Side-chain mutations in a minibinder against an Apple domain-containing protein

The target was an Apple domain-containing protein from Botryosphaeriales.

Target sequence: MRASTITSLFAAASATLASPITPRAGGPSYKPITPPCTIAYPLGASPTNATAAYAPSASLTAAHKIYSWDRPLSDESYLNSTTLWSNCIEQCNGLDRCVSAFLAYNVPGESHYGGPAGNPSIGCRMYDVVVGEADFVRVANGTYERAVAGVIGGEGCVN

Starting minibinder sequence: HHHPHEPVPPEEARRLLERLERLLEQVRRLGDPGLEQYVENEIFEFQQTGQHFADAFRRLQREFEGLREYVRRLQ

All statements about binding rest on computed assessments of predicted structures, and nothing was measured.

The first mutant carried Thr49→Ile in helix 2 of the binder, where threonine lay against target Tyr78 and Leu79. It was predicted to bind more tightly than the starting design and became the reference, the design on which further mutants were built and judged. Isoleucine kept both partners, and its larger, nonpolar side chain probably suited this hydrophobic patch better, although binder Asn41 lost a hydrogen bond to target Tyr30.

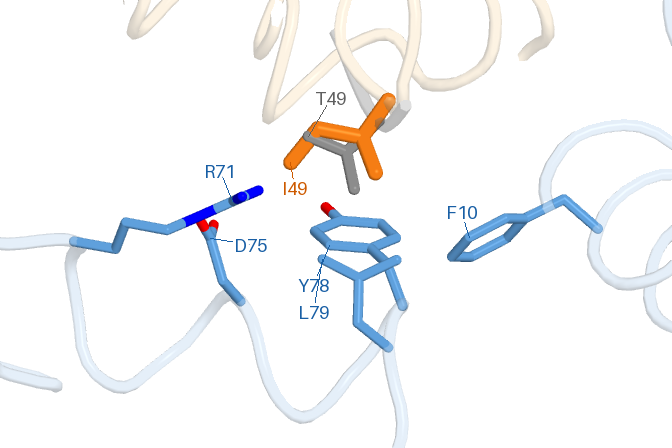
Thr49→Ile, with the old side chain in gray, the new one in orange and target residues, including Tyr78 and Leu79, in blue. These views use one predicted model apiece and draw its polar contacts as dashes; the text goes by what most predictions agree on, which may be fewer bonds.

Gln47→Arg and Gln51→Asn were combined in helix 2. Gln47 had touched target Pro23, while Gln51 had contacted target Pro20 and Ile21 and hydrogen-bonded to the latter's backbone. The pair was computed to be strongly unfavorable and was dropped. Neither new residue held a stable contact, the binder shifted, and its Asn41 separated from target Tyr67. This wider disturbance may have mattered more than the local losses.

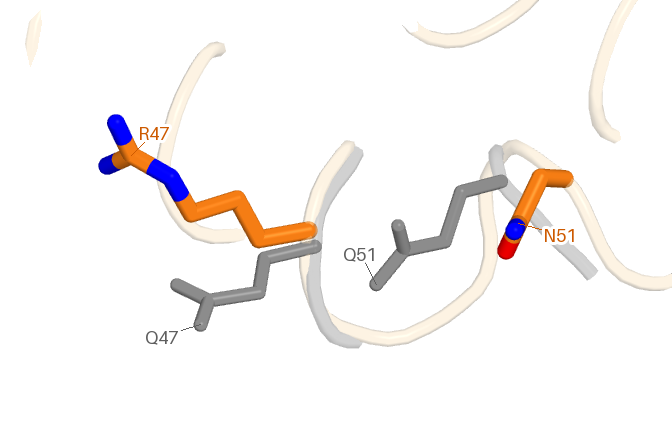
Gln47→Arg and Gln51→Asn, with the old binder superimposed on the new pose and no target residue near enough to draw.

In helix 3, Arg59→Lys replaced a residue that rested on target Pro72 and formed a salt bridge with target Asp75. This mutant was a poorer predicted binder, so arginine stayed. Lysine still reached Pro72, but the salt bridge disappeared and the binder moved. Positive charge alone was apparently insufficient, perhaps because pairing with Asp75 needed arginine's longer reach and broad guanidinium group.

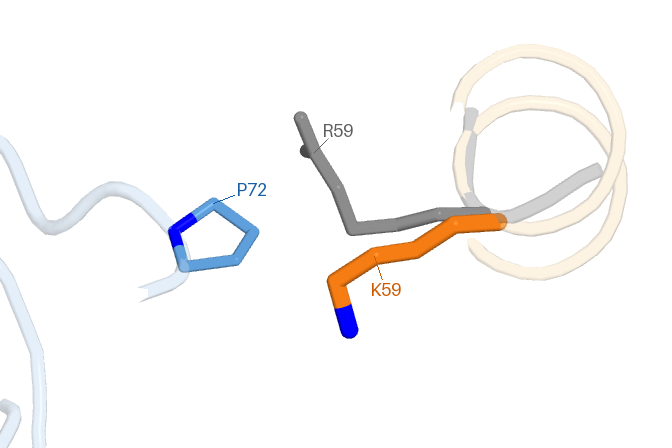
Arg59→Lys beside target Pro72, with the old binder superimposed on the new pose.

Ile49→Asp changed the helix 2 residue that lay on target Tyr78 and Leu79. The mutation was predicted to destabilize the complex severely, and isoleucine was retained. No reliable bound arrangement emerged. Burying a carboxylate against a hydrophobic patch, close to the negatively charged target Asp75, would probably be costly, in keeping with the preference for isoleucine over threonine.

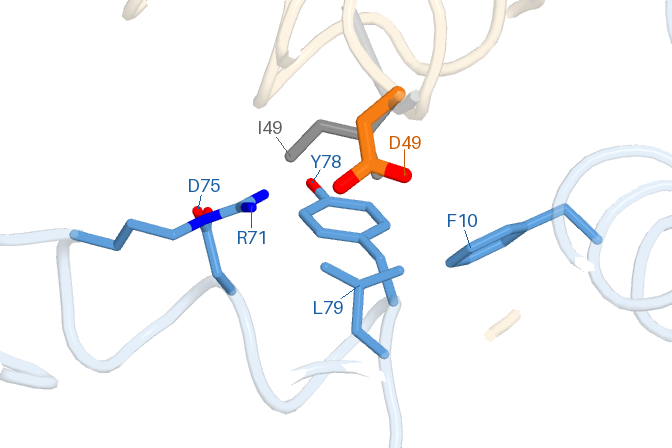
Ile49→Asp overlaid on the reference pose, near target Arg71, Asp75, Tyr78 and Leu79.

The next mutant paired Tyr38→Lys in helix 2 with Phe53→Leu in the following loop. Tyr38 had contacted target His112 and Tyr113, and Phe53 target Tyr78. Predicted binding was far weaker, and the reference stood. The binder could not be placed with confidence. Removing aromatic rings from two separate patches plausibly cost it two anchors, but their contributions could not be separated.

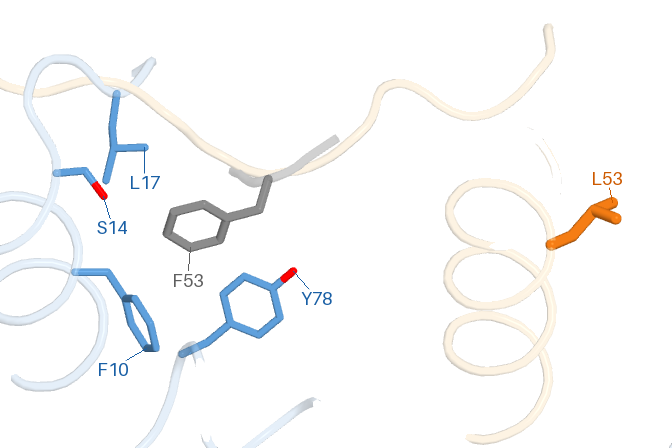
Phe53→Leu overlaid on the reference pose, with target Phe10, Ser14, Leu17 and Tyr78.

Glu45→Gln and Gln51→Met were made together in helix 2. Glu45 had touched target Arg71 while lying near the like charge of target Asp75, and Gln51 had engaged target Pro20 and Ile21. The combination was computed to be favorable and became the reference. Gln45 kept the Arg71 contact, Met51 had no lasting partner, and binder Asn41 regained its hydrogen bond to target Tyr30. Relief of charge repulsion was a plausible cause, though neither mutation was tested alone.

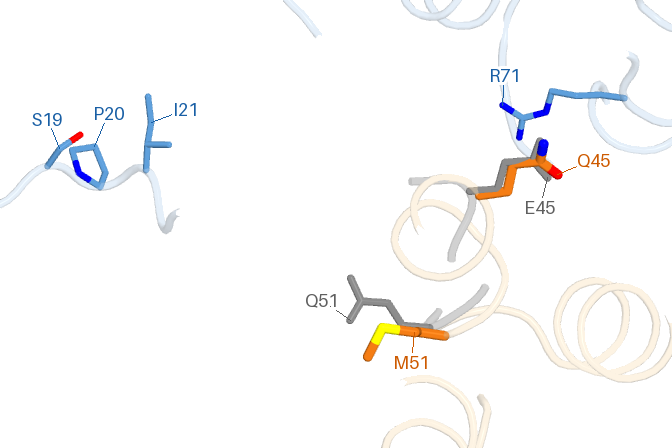
Glu45→Gln and Gln51→Met with target Ser19, Pro20, Ile21 and Arg71.

Gly66→Ile altered a helix 3 position that had only grazed target Gly114. It was predicted to stabilize the complex and was carried forward. Isoleucine settled against Gly114, whose lack of a side chain leaves the loop backbone accessible. The added bulk probably filled a gap, and replacing a flexible glycine may also have steadied the helix.

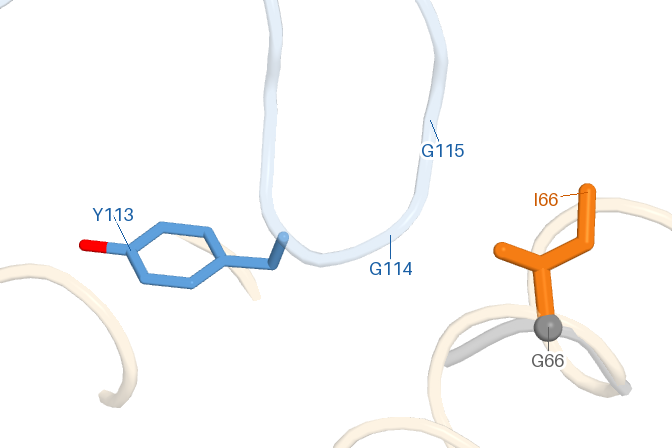
Gly66→Ile beside target Tyr113, Gly114 and Gly115.

Phe53→Ile in the loop and Tyr70→Trp in helix 3 changed residues that leaned on target Tyr78 and Tyr113, respectively. The mutant was predicted to bind more weakly and was set aside. Both contacts persisted, and tryptophan also reached target Gly114, but the binder shifted and its Ile49 and Ala56 came away from Tyr78. Looser packing around that tyrosine may have outweighed the added contact.

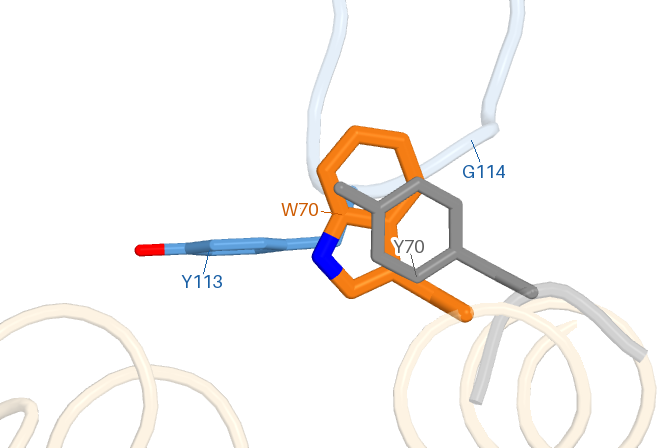
Tyr70→Trp with target Tyr113 and Gly114.

Glu36→Leu affected a helix 2 residue with no consistent target partner. The change was expected to hurt, and glutamate was kept. Leucine likewise made no stable contact, and the interface contacts did not explain the result.

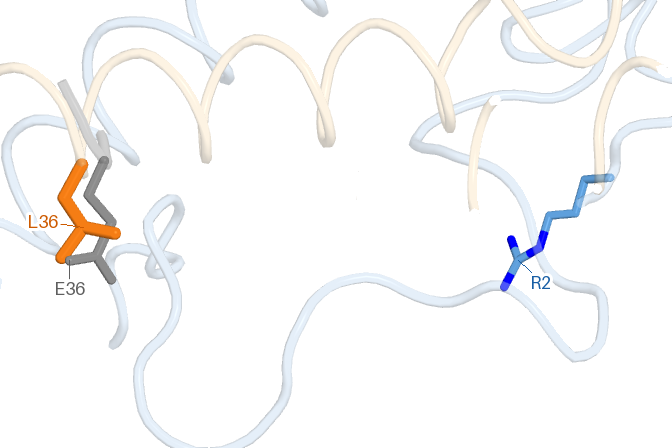
Glu36→Leu with target Arg2.

Gln37→Arg in helix 2 was combined with Tyr70→Glu in helix 3. Gln37 had contacted target Tyr67, including through a backbone hydrogen bond, and Tyr70 had rested on target Tyr113. The result was a much poorer predicted binder, which was discarded. In a shifted pose, Arg37 touched target Ser29 and Tyr67 without the hydrogen bond, while Glu70 lost hold of the target. Either loss could have contributed.

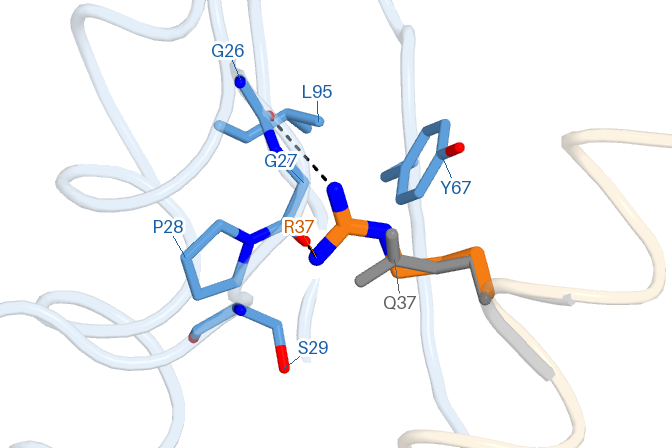
Gln37→Arg near target Ser29, Tyr67 and Leu95, with the old binder superimposed on the new pose.

Leu35→Val in helix 2 and Tyr70→Val in helix 3 changed two neighbors of target Tyr113, to which Leu35 also made a backbone hydrogen bond. Together they were computed to be highly unfavorable, and neither was kept. Both valines still touched Tyr113, but the hydrogen bond was gone. These short, branched side chains probably covered the ring less well, and valine is also less suited to helices.

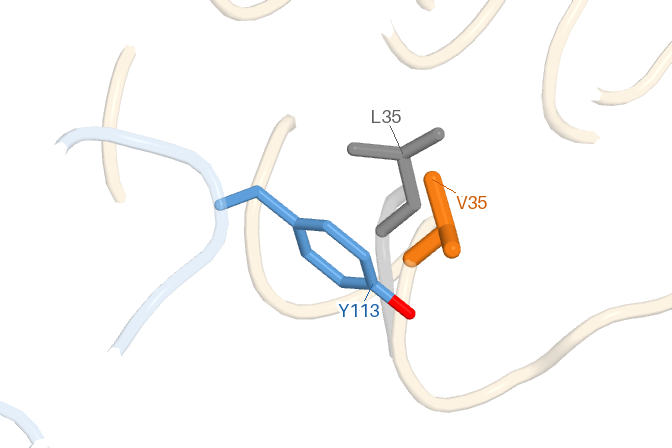
Leu35→Val beside target Tyr113.

Met51→Gln restored the original helix 2 residue where methionine had no regular partner, while Ala56→Pro changed a contact with target Tyr78 early in helix 3. This mutant was a better predicted binder and became the reference. Gln51 did not recover its former contacts. Pro56 stayed on Tyr78, which gained a backbone hydrogen bond from binder Pro4 and a contact with binder His5, and binder Ile49 reached target Asp75. Proline may have stiffened the start of the helix and organized this patch, although its effect was not isolated.

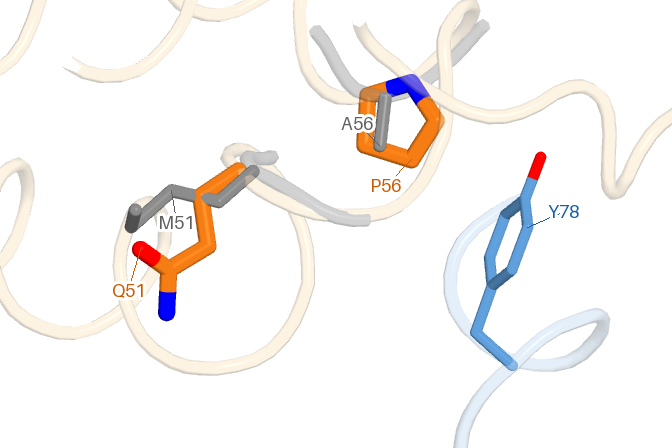
Ala56→Pro and Met51→Gln, shown with target Tyr78.

Arg22→Glu in helix 1 and Ala54→Leu in helix 3 involved residues without sustained target contacts. Predicted binding was essentially unchanged, and the reference was retained. Neither replacement engaged the target, which probably explained the tolerance of both a charge reversal and extra bulk.

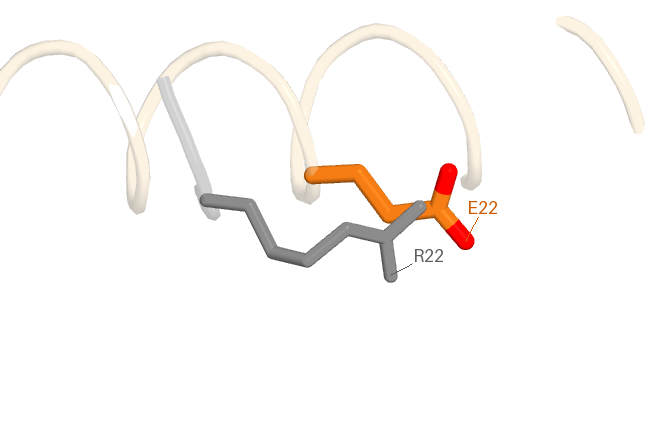
Arg22→Glu, with no target residue near enough to draw.

Gln37→Ile and Gln45→Asn were paired in helix 2. Gln37 had lain against target Tyr67 with a backbone hydrogen bond, and Gln45 against target Arg71. The pair was computed to be about neutral and was not adopted. As the binder shifted, Ile37 lost that bond but contacted target Ile21, Tyr67 and Leu95, and Asn45 hydrogen-bonded to Arg71. Binder Gly34 gained a backbone hydrogen bond to Tyr67, while binder Glu40 left target Gly27. Gains and losses apparently balanced.

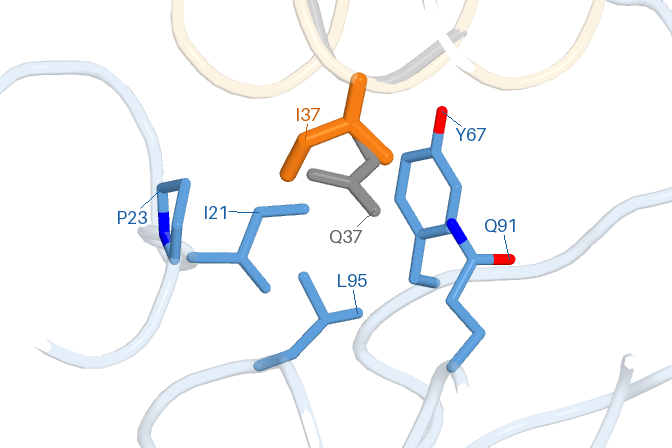
Gln37→Ile near target Ile21, Tyr67 and Leu95, with the old binder superimposed on the new pose.

Gln37→Ile was then combined with Gly34→Gln, also in helix 2. Gly34 had only brushed target Tyr113 and Tyr67, the partner of Gln37. The mutant was predicted to bind about as tightly as the reference, which remained in place. Gln34 hydrogen-bonded to the backbone of target Ile66, and binder Leu67 reached Tyr113. Ile37 still touched target Tyr67 but lacked the backbone hydrogen bond, possibly offsetting those gains.

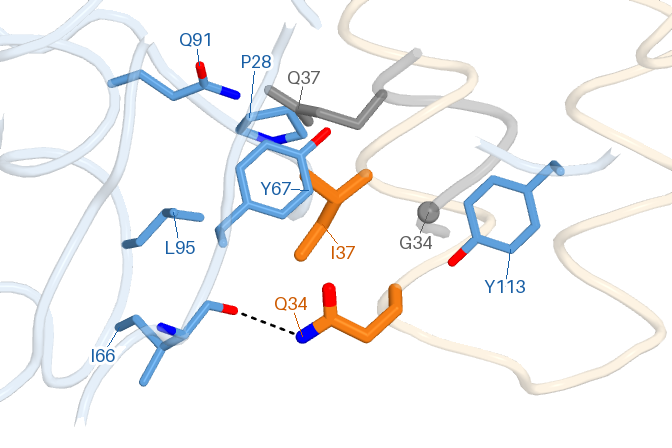
Gln37→Ile and Gly34→Gln near target Ile66, Tyr67, Leu95 and Tyr113.

Glu40→Arg reversed the charge of a helix 2 residue lying on target Gly27 and Pro28. It was expected neither to help nor to hurt appreciably and was not kept. Arginine only skimmed that target loop. The binder shifted, losing the hydrogen bond from its Gln37 to target Tyr67 but bringing its Glu21 against target Arg24. The position seemed to have little charge preference.

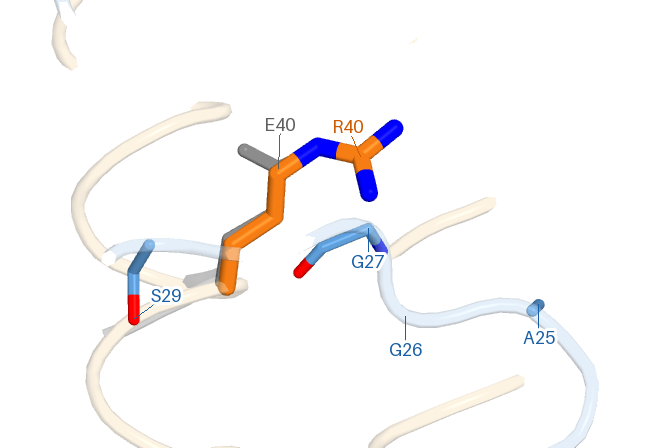
Glu40→Arg near target Ala25, Gly26, Gly27 and Ser29, with the old binder superimposed on the new pose.

Ile43→Ala in helix 2 accompanied Phe53→Val in the loop, where the old residues had touched target Ala25 and Tyr78, respectively. The mutations were predicted to destabilize the complex greatly and were dropped. Ala43 lost its contact, Val53 stayed on Tyr78, and the binder moved, bringing its Arg28 near the like charge of target Arg24. Reduced hydrophobic bulk at either site could have prompted the rearrangement.

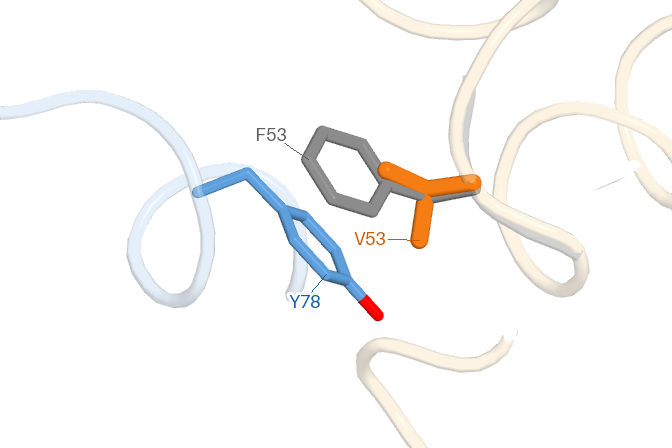
Phe53→Val beside target Tyr78, with the old binder superimposed on the new pose.

Arg28→Trp in helix 1 was tested with Gln45→Leu in helix 2. Arg28 had no persistent partner, whereas Gln45 contacted target Arg71. Weaker binding was predicted, so the reference stood. Trp28 lay against target Arg24 and Leu45 against Arg71 in an altered pose. Leucine may have suited those charged surroundings less well than an amide, but tryptophan could equally have displaced the binder.

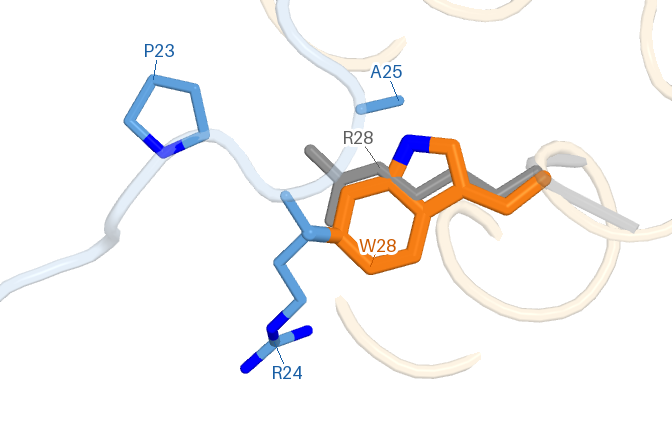
Arg28→Trp near target Pro23, Arg24 and Ala25, with the old binder superimposed on the new pose.

Leu35→Pro replaced the helix 2 residue that held target Tyr113 through packing and a backbone hydrogen bond. The mutation was computed to be unfavorable, and leucine was retained. Proline touched the ring but, like valine before it, lost the hydrogen bond, suggesting that local backbone geometry mattered here.

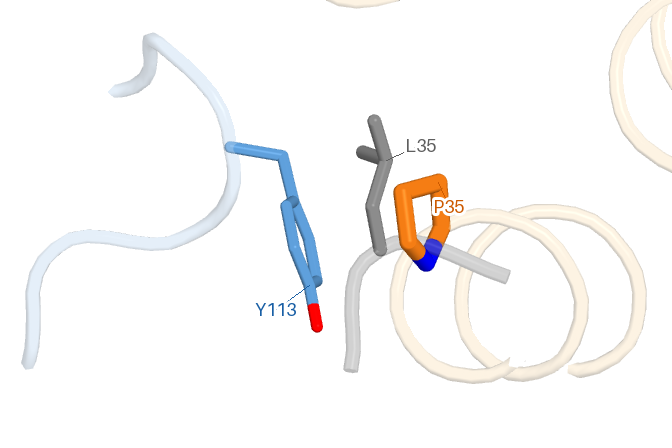
Leu35→Pro beside target Tyr113.

The best design overall carried Glu45→Gln, Thr49→Ile, Ala56→Pro and Gly66→Ile. It was a far better predicted binder than the starting design, and its interface was modelled with confidence.

Final sequence: HHHPHEPVPPEEARRLLERLERLLEQVRRLGDPGLEQYVENEIFQFQQIGQHFADPFRRLQREFEILREYVRRLQ

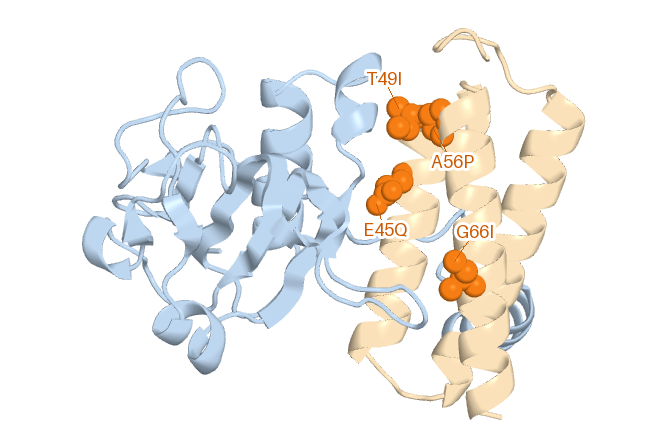
The final complex, with the target in pale blue, the binder in pale orange and side chains that differ from the start as orange spheres.

The predictions favored a binder that covered two tyrosine-centered patches of the target with nonpolar side chains. Around target Tyr78 and Leu79, they favored isoleucine at binder position 49, supported by Phe53 and Pro56. Around target His112, Tyr113 and Gly114, they favored binder Leu35 with its backbone hydrogen bond, a space-filling Ile66, and tyrosines at positions 38 and 70. The evidence for positions 38, 53, 56 and 70 came only from paired mutations.

Elsewhere the preferred chemistry was largely polar, with arginine at binder position 59 to pair with target Asp75 and, less certainly, a neutral amide at position 45 beside target Arg71. In the final model, binder Asn41 hydrogen-bonded to target Tyr30, Tyr67 and Gln91, binder Gln48 did so to target Arg71 and Asn87, and binder Phe44 lay against target Pro28, Tyr30 and Asn87, although these three binder residues were never varied.

The predictions argued against aspartate at binder position 49, lysine at 59, proline at 35 and leucine at 36, and against combinations that replaced the aromatic residues at 38, 53 or 70. Extra contacts with the target's N-terminal stretch brought no computed advantage in the mutants that made them, so the predictions favored close packing at the two tyrosine patches with the polar contacts preserved.